# Shaping a minibinder against an ADF-H domain

The binder covers a patch of the target made of a helical face and the strands and loops beside it. A methionine, an alanine and a glycine give the middle of the patch a largely nonpolar character, with charged and polar side chains around them. The target is an ADF-H domain-containing protein from Pichiaceae, and the binder is a helical protein of 79 residues.

Target sequence: MEAQIYNIDSNTYEIKFEESEYPIDSINSLIEELPDNSPRFIILSYPFESKDGRKVNPLIFIYWRPSTSKQDNKMLFAGCLDLFKDQVSASKFIEIVDEEEFEDLVDQIMQ

Starting binder: SEDFRERDREEFLELKERYLEFPAREGDDDNEAVRRSEKAAGRAAIYYPLAEKSGGEDEEVVRRYRAALAEAREILESA

Predicted structure:
């Protein structure tokens, strides 16, 4: 798997790729890169074998929106959400509001 | 232009203040009305600086700003 994290520049309101110090190649490493009090957009490539035996690699859009985020940050990300979704054309959209919800992520991807 | 005047700026600032108070009134920041207003207010916030930078001459951006503002106000008034 591979993940890319995007932030919004608070001065320009541009969506920007947020570089990580280490490759994000697991769900746990993704969780470690996420701030606990600010939203992010996440583009996840998650290869798996479907129930019919086909190997698939869906592109997943994850909206990380922790409830502890400042309201003006939630507003800003929500305003950009549809624009970025349209640019990415992911096969699934999943919203996650706390770390615990990552426990169900793989099941949601494979549905 | 005269269509993008001081009133448009005042309305945006007022909307932002109302939005910031709304989750506390509802007691839940994940409420459907809160989430709908958050998205509409966010769109207004994104289009506002573009409309202001154009001096109101970019008719499409001004239209998008005013539509987002109106949607957010409607949601906040009906809650």
């Amino acid at each position: 798997m591979e993940a890319q994290i995007y932030n919004i520049d608070s001065n320009t309101y541009e969506i920007k790729f947020e570089e990580s110090e280490y490759p994000i190649d697991s769900i746990n490493s993704l969780i470690e890169e996420l701030p606990d009090n600010s939203p992010r957009f996440i583009i996840l490539s998650y290869p798996f074998e479907s129930k019919d035996g086909r190997k698939v690699n869906p592109l997943i859009f994850i909206y990380w929106r922790p409830s502890t985020s400042k309201q003006d940050n939630k507003m800003l990300f929500a305003g950009c959400l549809d624009l970025f979704k349209d640019q990415v054309s992911a096969s699934k959209f999943i919203e996650i509001v706390d770390e615990e919800e990552f426990e169900d992520l793989v099941d949601q991807i494979m549905q | 232009s005269e269509d993008f005047r001081e009133r448009d700026r005042e309305e945006f600032l007022e909307l932002k203040e109302r939005y910031l108070e709304f989750p506390a009134r509802e007691g839940d920041d994940d409420n459907e009305a809160v989430r709908r207003s958050e998205k509409a207010a966010g769109r207004a916030a994104i289009y506002y600086p573009l409309a202001e930078k154009s001096g109101g001459e970019d008719e499409e951006v001004v239209r998008r700003y005013r539509a987002a503002l109106a949607e957010a106000r409607e949601i906040l008034e009906s809650a």

All structures and effects on binding here are computed, and none is measured. Each step makes several changes to the template, the best design so far, so an outcome belongs to the whole set. Changes always refer to binder residues.

## D30E/I46V/P49L

How does the D30E/I46V/P49L variant stack up against the starting template on predicted binding?

It comes out ahead and becomes the template. In the binder's second helix, Leu49 rests against the target's Thr12 and Tyr13, where proline reached only Tyr13. The smaller Val46 keeps the target's Gly79 but gives up Cys80. In the binder's loop, Glu30 avoids the aspartate's close approach to the target's like-charged Glu95. Wider nonpolar contact and less repulsion may both help.

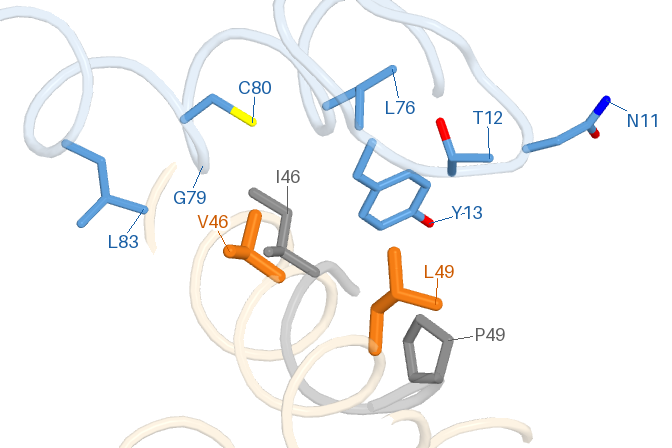
I46V and P49L near the target's Thr12, Tyr13, Gly79 and Cys80, with old side chains gray, new ones orange and target residues blue. Only one of the repeated predictions is pictured each time, with dashes for its possible hydrogen bonds; the text goes by what most predictions agree on, which may be fewer bonds.

## D29A/R35Y/K39R

Is binding expected to rise after D29A/R35Y/K39R?

No, it falls sharply, and the template stays. Alanine cannot keep the salt bridge from the binder's Asp29 to the target's Arg65. Tyr35 offers the target's Glu95 a hydrogen bond in place of a salt bridge, and Arg39 ends up near the target's positive Lys85, without lysine's pairing to Asp82. The lost charge pairs are a likely cause.

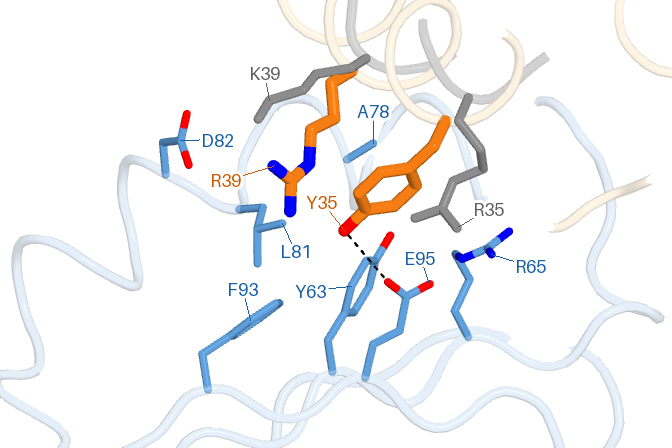
R35Y and K39R near the target's Arg65, Asp82 and Glu95.

## L20F/P23M/D29P/R43Q

Would L20F/P23M/D29P/R43Q make the modelled binder worse or better at binding?

Much worse, so the set is dropped. The binder shifts on the target: Phe20 meets the target's Gln71 where leucine met Asp72, and Met23 only grazes Gln71. Pro29 and Gln43 give up salt bridges to the target's Arg65 and Asp82. New contacts elsewhere apparently do not make up for this.

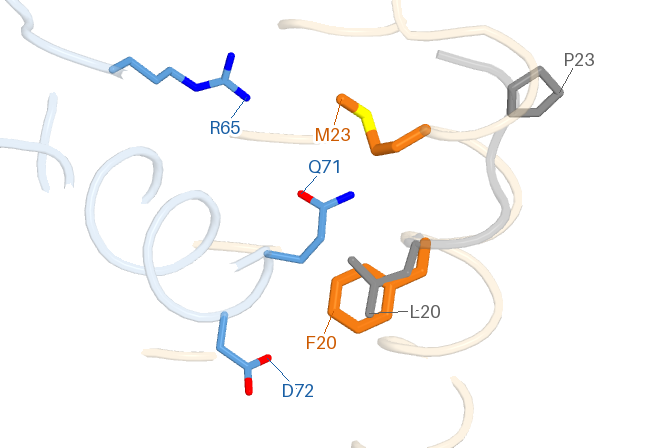
L20F and P23M near the target's Gln71 and Asp72, with the old binder laid onto the new pose.

## A24L/R35F/K39L

Where does A24L/R35F/K39L stand against the template in predicted binding?

Far behind, and it is set aside. The variant cannot be placed reliably on the target. In the template, Ala24 only brushes the target's Gln71, while Arg35 and Lys39 pair with the target's Glu95 and Asp82. Nonpolar replacements cannot answer those acids, which may explain the loss.

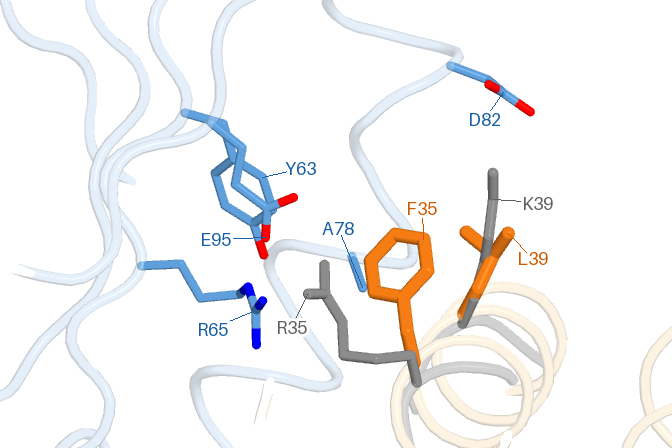
R35F and K39L near the target's Asp82 and Glu95.

## L20V/E38L/A45P

Does predicted binding rise after L20V/E38L/A45P?

No, it drops steeply, with no dependable pose, and the template stands. The binder's Glu38 had paired with the target's Arg65 while lying along Lys74 and Ala78, and leucine cannot supply that charge. Valine shortens a binder side chain that touched the target's Asp72. Proline at 45, where alanine met the target's Tyr13, may distort the second helix.

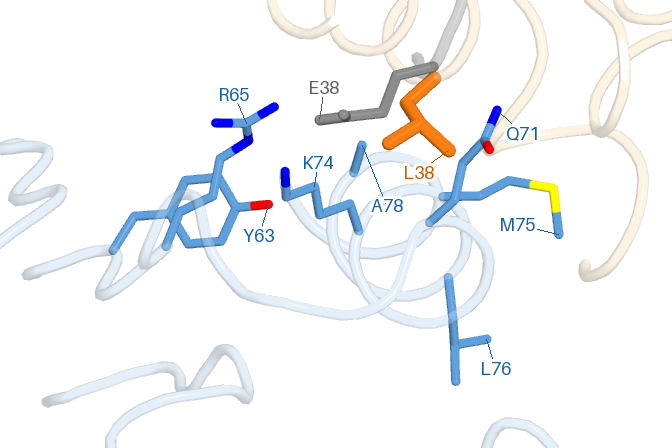
E38L near the target's Arg65, Lys74 and Ala78, with the variant laid onto the earlier design's pose.

## Y19F/L20T/F22H/E38Q

Would Y19F/L20T/F22H/E38Q be expected to weaken binding or strengthen it?

Weaken it greatly, so nothing carries forward. The placement is too uncertain to read new contacts. Phe19 lacks the hydroxyl of a tyrosine that hydrogen-bonded to the target's Gln71, and Gln38 lacks the charge that paired with the target's Arg65. Thr20 and His22 also make the binder's first helix more polar beside the target.

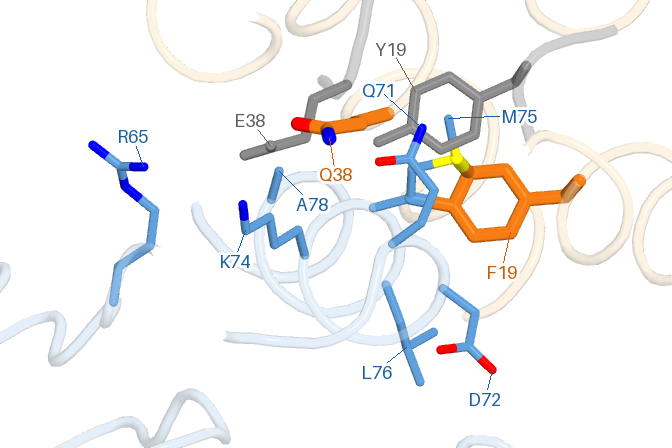
E38Q and Y19F near the target's Arg65, Gln71 and Met75.

## E2S/L20F/R43E

How does E2S/L20F/R43E compare with the template on computed binding?

It moves ahead and is the new template. The binder's Phe20 spreads across the target's Gln71, Asp72 and Met75, where leucine touched only Asp72. Glu43 lies against the target's Gly79 but trades a salt bridge with Asp82 for a like-charge encounter, and position 2 stays clear of the target. The broad ring plausibly helps, though L20F also belonged to an earlier losing set.

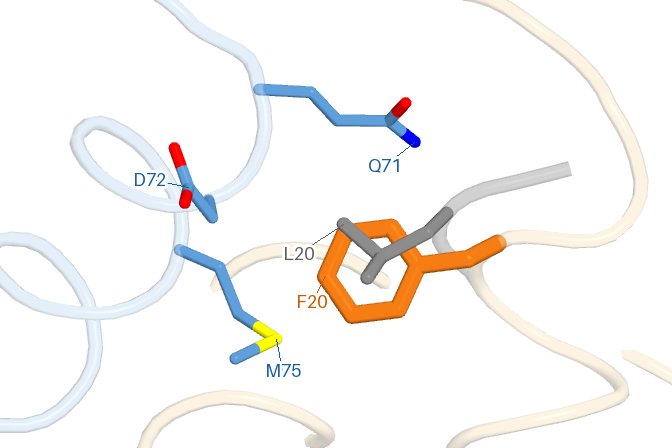
L20F near the target's Gln71, Asp72 and Met75.

## Y19S/A24H/E43T/K53E

Is binding predicted to rise after Y19S/A24H/E43T/K53E?

No, it falls a long way, and the template is kept. Ser19 loses tyrosine's contact with the target's Gln71 and Met75, and Glu53 loses lysine's hydrogen bond to the backbone of the target's Thr12. Thr43 only skims the target's Gly79. His24 does reach the target's Gln71, but that seems too little in return.

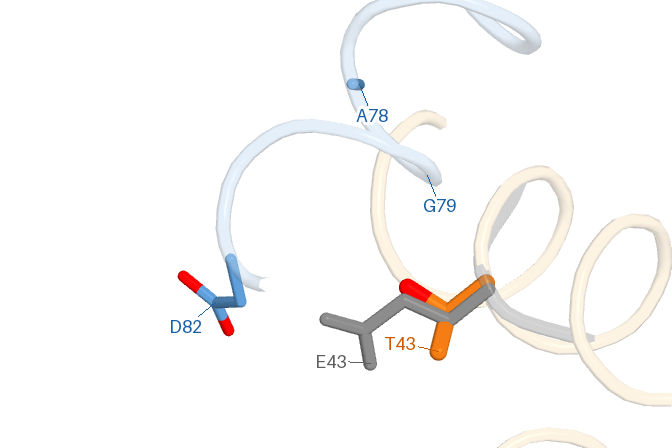
E43T near the target's Ala78, Gly79 and Asp82.

## Y19L/A24L/R35K/L49F

Would Y19L/A24L/R35K/L49F leave predicted binding worse or better?

Worse, and the set is discarded. Leu24 gains contact with the target's Gln71, and Phe49 covers Thr12 and Tyr13 as leucine did. However, Leu19 no longer engages the target, and Lys35 loses the salt bridge to the target's Glu95. The binder's Asp29 also lets go of the target's Arg65. Keeping a side chain's general character may not suffice when its shape and reach differ.

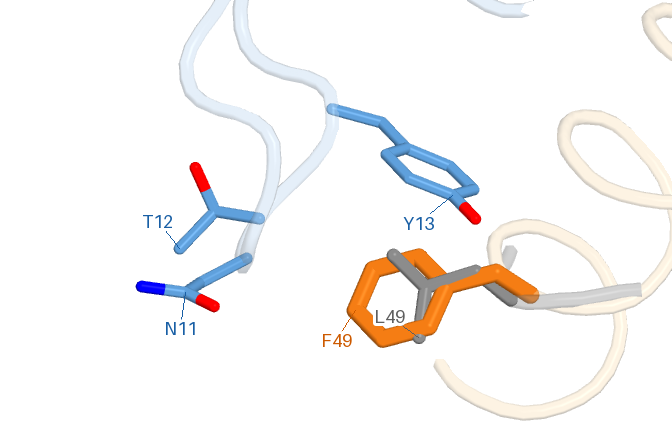
L49F near the target's Asn11, Thr12 and Tyr13.

## R35H/E38R/A41P

How does R35H/E38R/A41P measure up to the template in modelled binding?

It trails badly, with no trustworthy pose, and is rejected. Histidine is a short, mostly neutral stand-in for the arginine that paired with the target's Glu95. Arg38 puts positive charge where glutamate faced the target's Arg65 and Lys74. Pro41 may disrupt the helix where alanine touched the target's Met75.

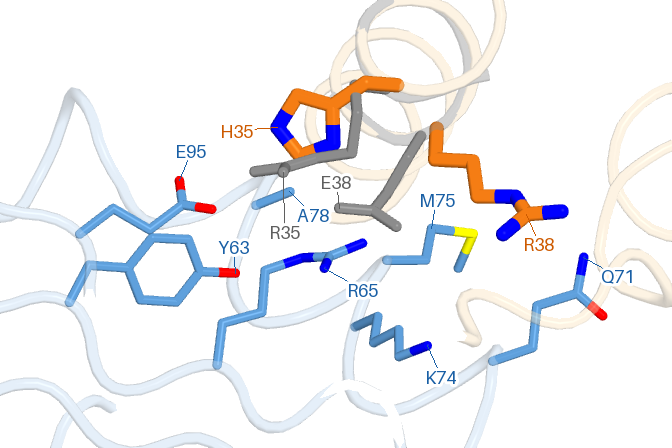
R35H and E38R near the target's Arg65, Lys74 and Glu95, with the variant laid onto the earlier design's pose.

## K16I/P23V/A41G/Y65F

Does computed binding rise after K16I/P23V/A41G/Y65F?

Yes, it rises, and this becomes the template. On the binder's first helix, Ile16 now meets the target's Met75 and Val23 meets Gln71, both from previously idle positions. Gly41 and the binder's Phe20 ease off Met75, while the binder's Phe65 stays away from the target. The binder's Asp29 backbone and Glu38 gain hydrogen bonds to the target's Arg65 and Gln71, respectively. Together these suggest a closer fit.

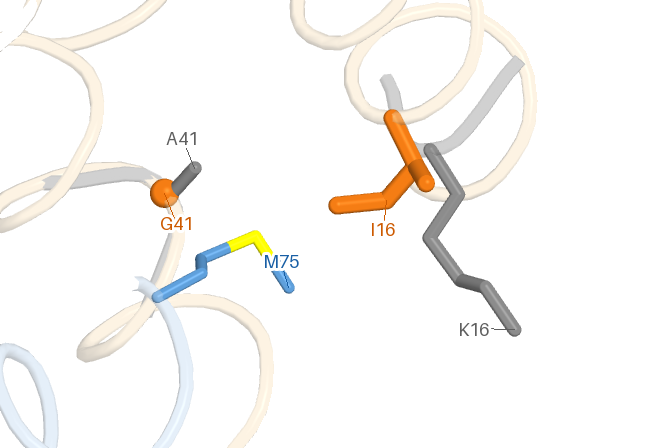
A41G and K16I near the target's Met75.

## Y19W/Y47F/L49E

Would Y19W/Y47F/L49E make the binder worse or better in the predictions?

Much worse, so the template holds. Trp19 keeps the target's Met75 but loses Gln71, hydrogen bond included. Glu49 keeps the target's Tyr13 but loses Thr12, and Phe47 gives up a faint touch on Leu83. The binder's Asp29 and Glu38 also lose their newly gained hydrogen bonds, suggesting that the disturbance spreads.

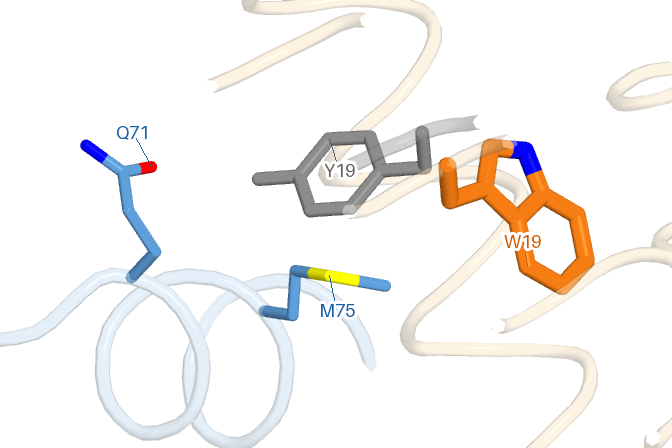
Y19W near the target's Gln71 and Met75.

## K39R/G41S/Y47P

How does K39R/G41S/Y47P stack up against the template on expected binding?

It is roughly level, and the template stays. This time Arg39 preserves the salt bridge to the target's Asp82 and also touches Ala78. Ser41 meets the target's Met75, and Pro47 sits clear of the target. The binder's Val46 swaps the target's Tyr13 for Cys80, and Leu49 loses Thr12, so gains and losses may cancel.

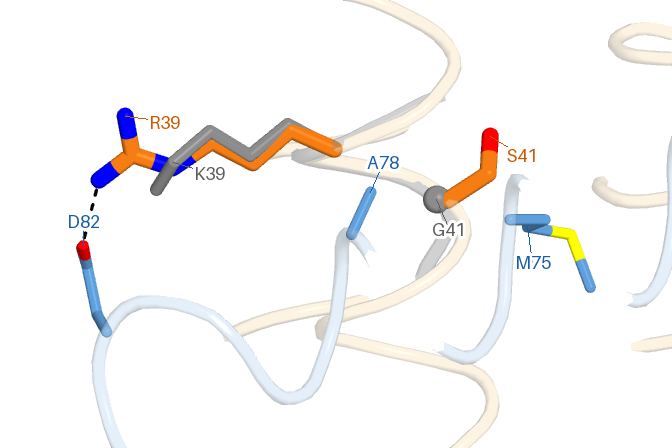
K39R and G41S near the target's Met75, Ala78 and Asp82.

## F20R/V23Q/K39F

Is binding modelled to rise after F20R/V23Q/K39F?

No, it falls heavily, and the set is left behind. No reliable complex emerges. Arg20 and Gln23 replace nonpolar side chains that covered the target's Gln71, while Phe39 removes the charge facing the target's Asp82. Each seems a poor match for its old surroundings.

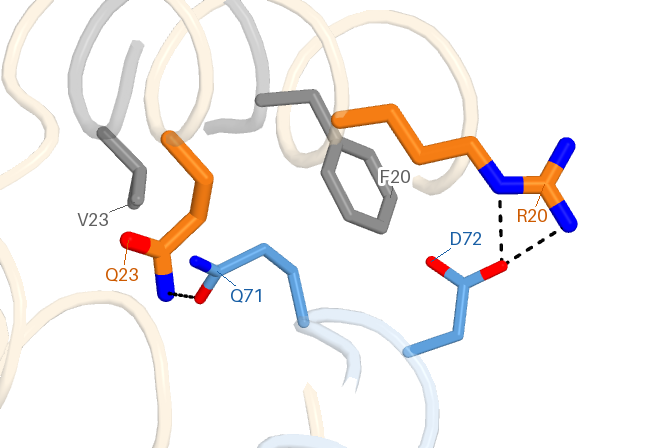
F20R and V23Q near the target's Gln71 and Asp72.

## L50R/E59P/A72L

Would L50R/E59P/A72L worsen or improve predicted binding?

Improve it, and the variant takes over as template. Arg50 reaches the target's Leu83, which leucine did not, presumably through its longer side chain. The binder's Phe20 regains the target's Met75, although Val46 leaves Gly79. Pro59 and Leu72, in the binder's third helix, make no lasting contact with the target, so contacts cannot reveal their share.

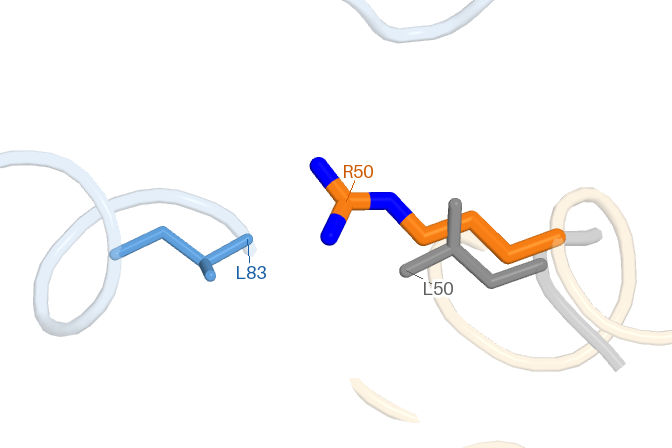
L50R near the target's Leu83.

## E38R/G41A/E43K

Where does E38R/G41A/E43K fall relative to the template in computed binding?

Far behind, so it is not kept. Lys43 forms a salt bridge with the target's Asp82, and Ala41 touches Met75. But Arg38 loses the pairing with the target's Arg65 and brings like charge close to Lys74, while the binder's Ile16 and Tyr19 lose hold of Met75 and Gln71, respectively. The charge reversal at 38 is the likeliest cause.

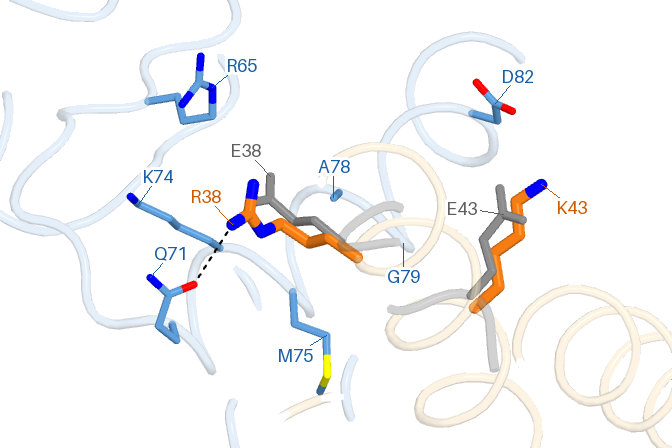
E38R and E43K near the target's Arg65, Lys74 and Asp82.

## D29T/E30Q/E38Q

Does predicted binding go up after D29T/E30Q/E38Q?

No, it goes far down, and the template remains. All three binder acids had paired with the target's Arg65, and Asp29 with Lys74 too. Thr29 and Gln30 disengage, and Gln38 keeps only its hydrogen bond to the target's Gln71. The binder's Asp28 picks up Lys74, but neutral polar groups seem unable to hold this basic patch.

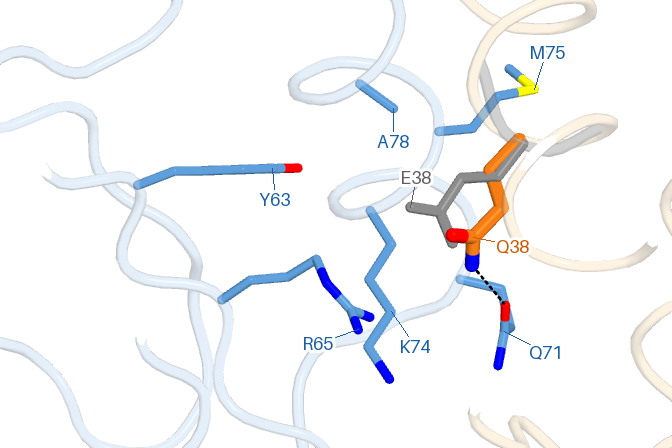
E38Q near the target's Arg65, Gln71 and Lys74.

## E38P/K39E/E43S

Would E38P/K39E/E43S be expected to make binding worse or better?

Far worse, with no credible pose, and the template is unchanged. Pro38 removes a well-connected glutamate and may bend the binder's helix. Glu39 would face the target's Asp82 with like charge where lysine formed a salt bridge, and Ser43 shortens the side chain that lay against the target's Gly79.

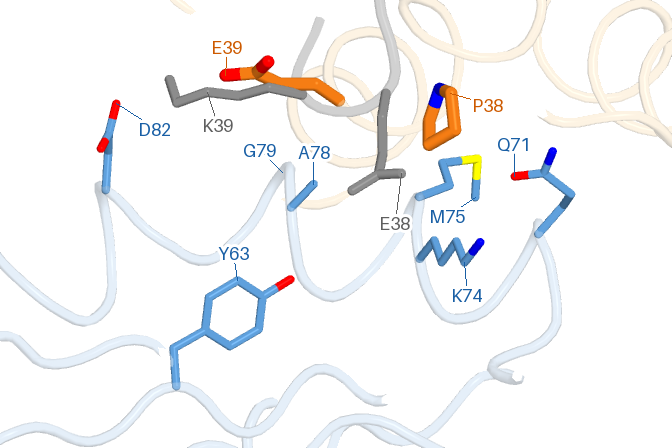
E38P and K39E near the target's Lys74, Ala78 and Asp82.

## What this target wants

The best design combines D30E/I46V/P49L, E2S/L20F/R43E, K16I/P23V/A41G/Y65F and L50R/E59P/A72L. It is predicted to bind far better than the start, with a confidently modelled interface.

Final binder: SSDFRERDREEFLELIERYFEFVAREGDDENEAVRRSEKAGGEAAVYYLRAEKSGGEDPEVVRRFRAALAELREILESA

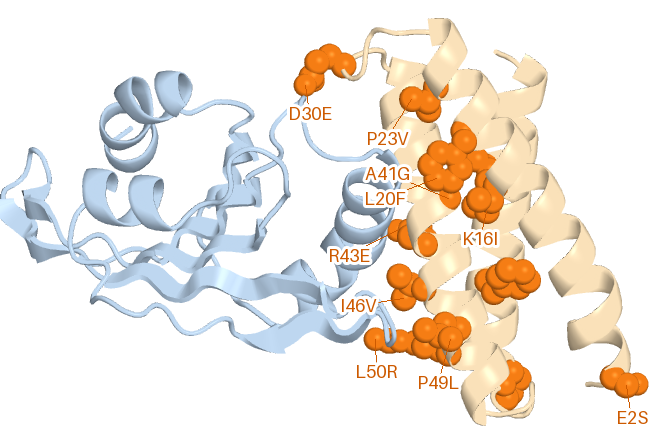
The whole final complex, with the target pale blue, the binder pale orange and side chains that differ from the start as orange spheres.

The predictions favor nonpolar and aromatic cover over the target's Gln71, Asp72 and Met75, supplied by the binder's Ile16, Tyr19, Phe20 and Val23. Tyrosine suits position 19, apparently because it offers both a ring and a hydrogen bond. Further along, the binder's Val46 and Leu49 cover the target's Tyr13, and the long Arg50 reaches Leu83.

They also favor matched charges. Acids at binder positions 29 and 38, joined by Glu30, face the target's Arg65 and Lys74. Arginine at binder position 35 pairs with the target's Glu95, and a positive side chain at 39 pairs with Asp82. A salt bridge from position 43 appears dispensable, and small residues fit at 41 beside the target's Met75.

The modelled results argue against replacing the binder's Tyr19, Asp29, Arg35 or Glu38, removing the positive charge at 39, or putting proline at 38, 41 or 45. Every set that does so loses ground, although no change is tested alone.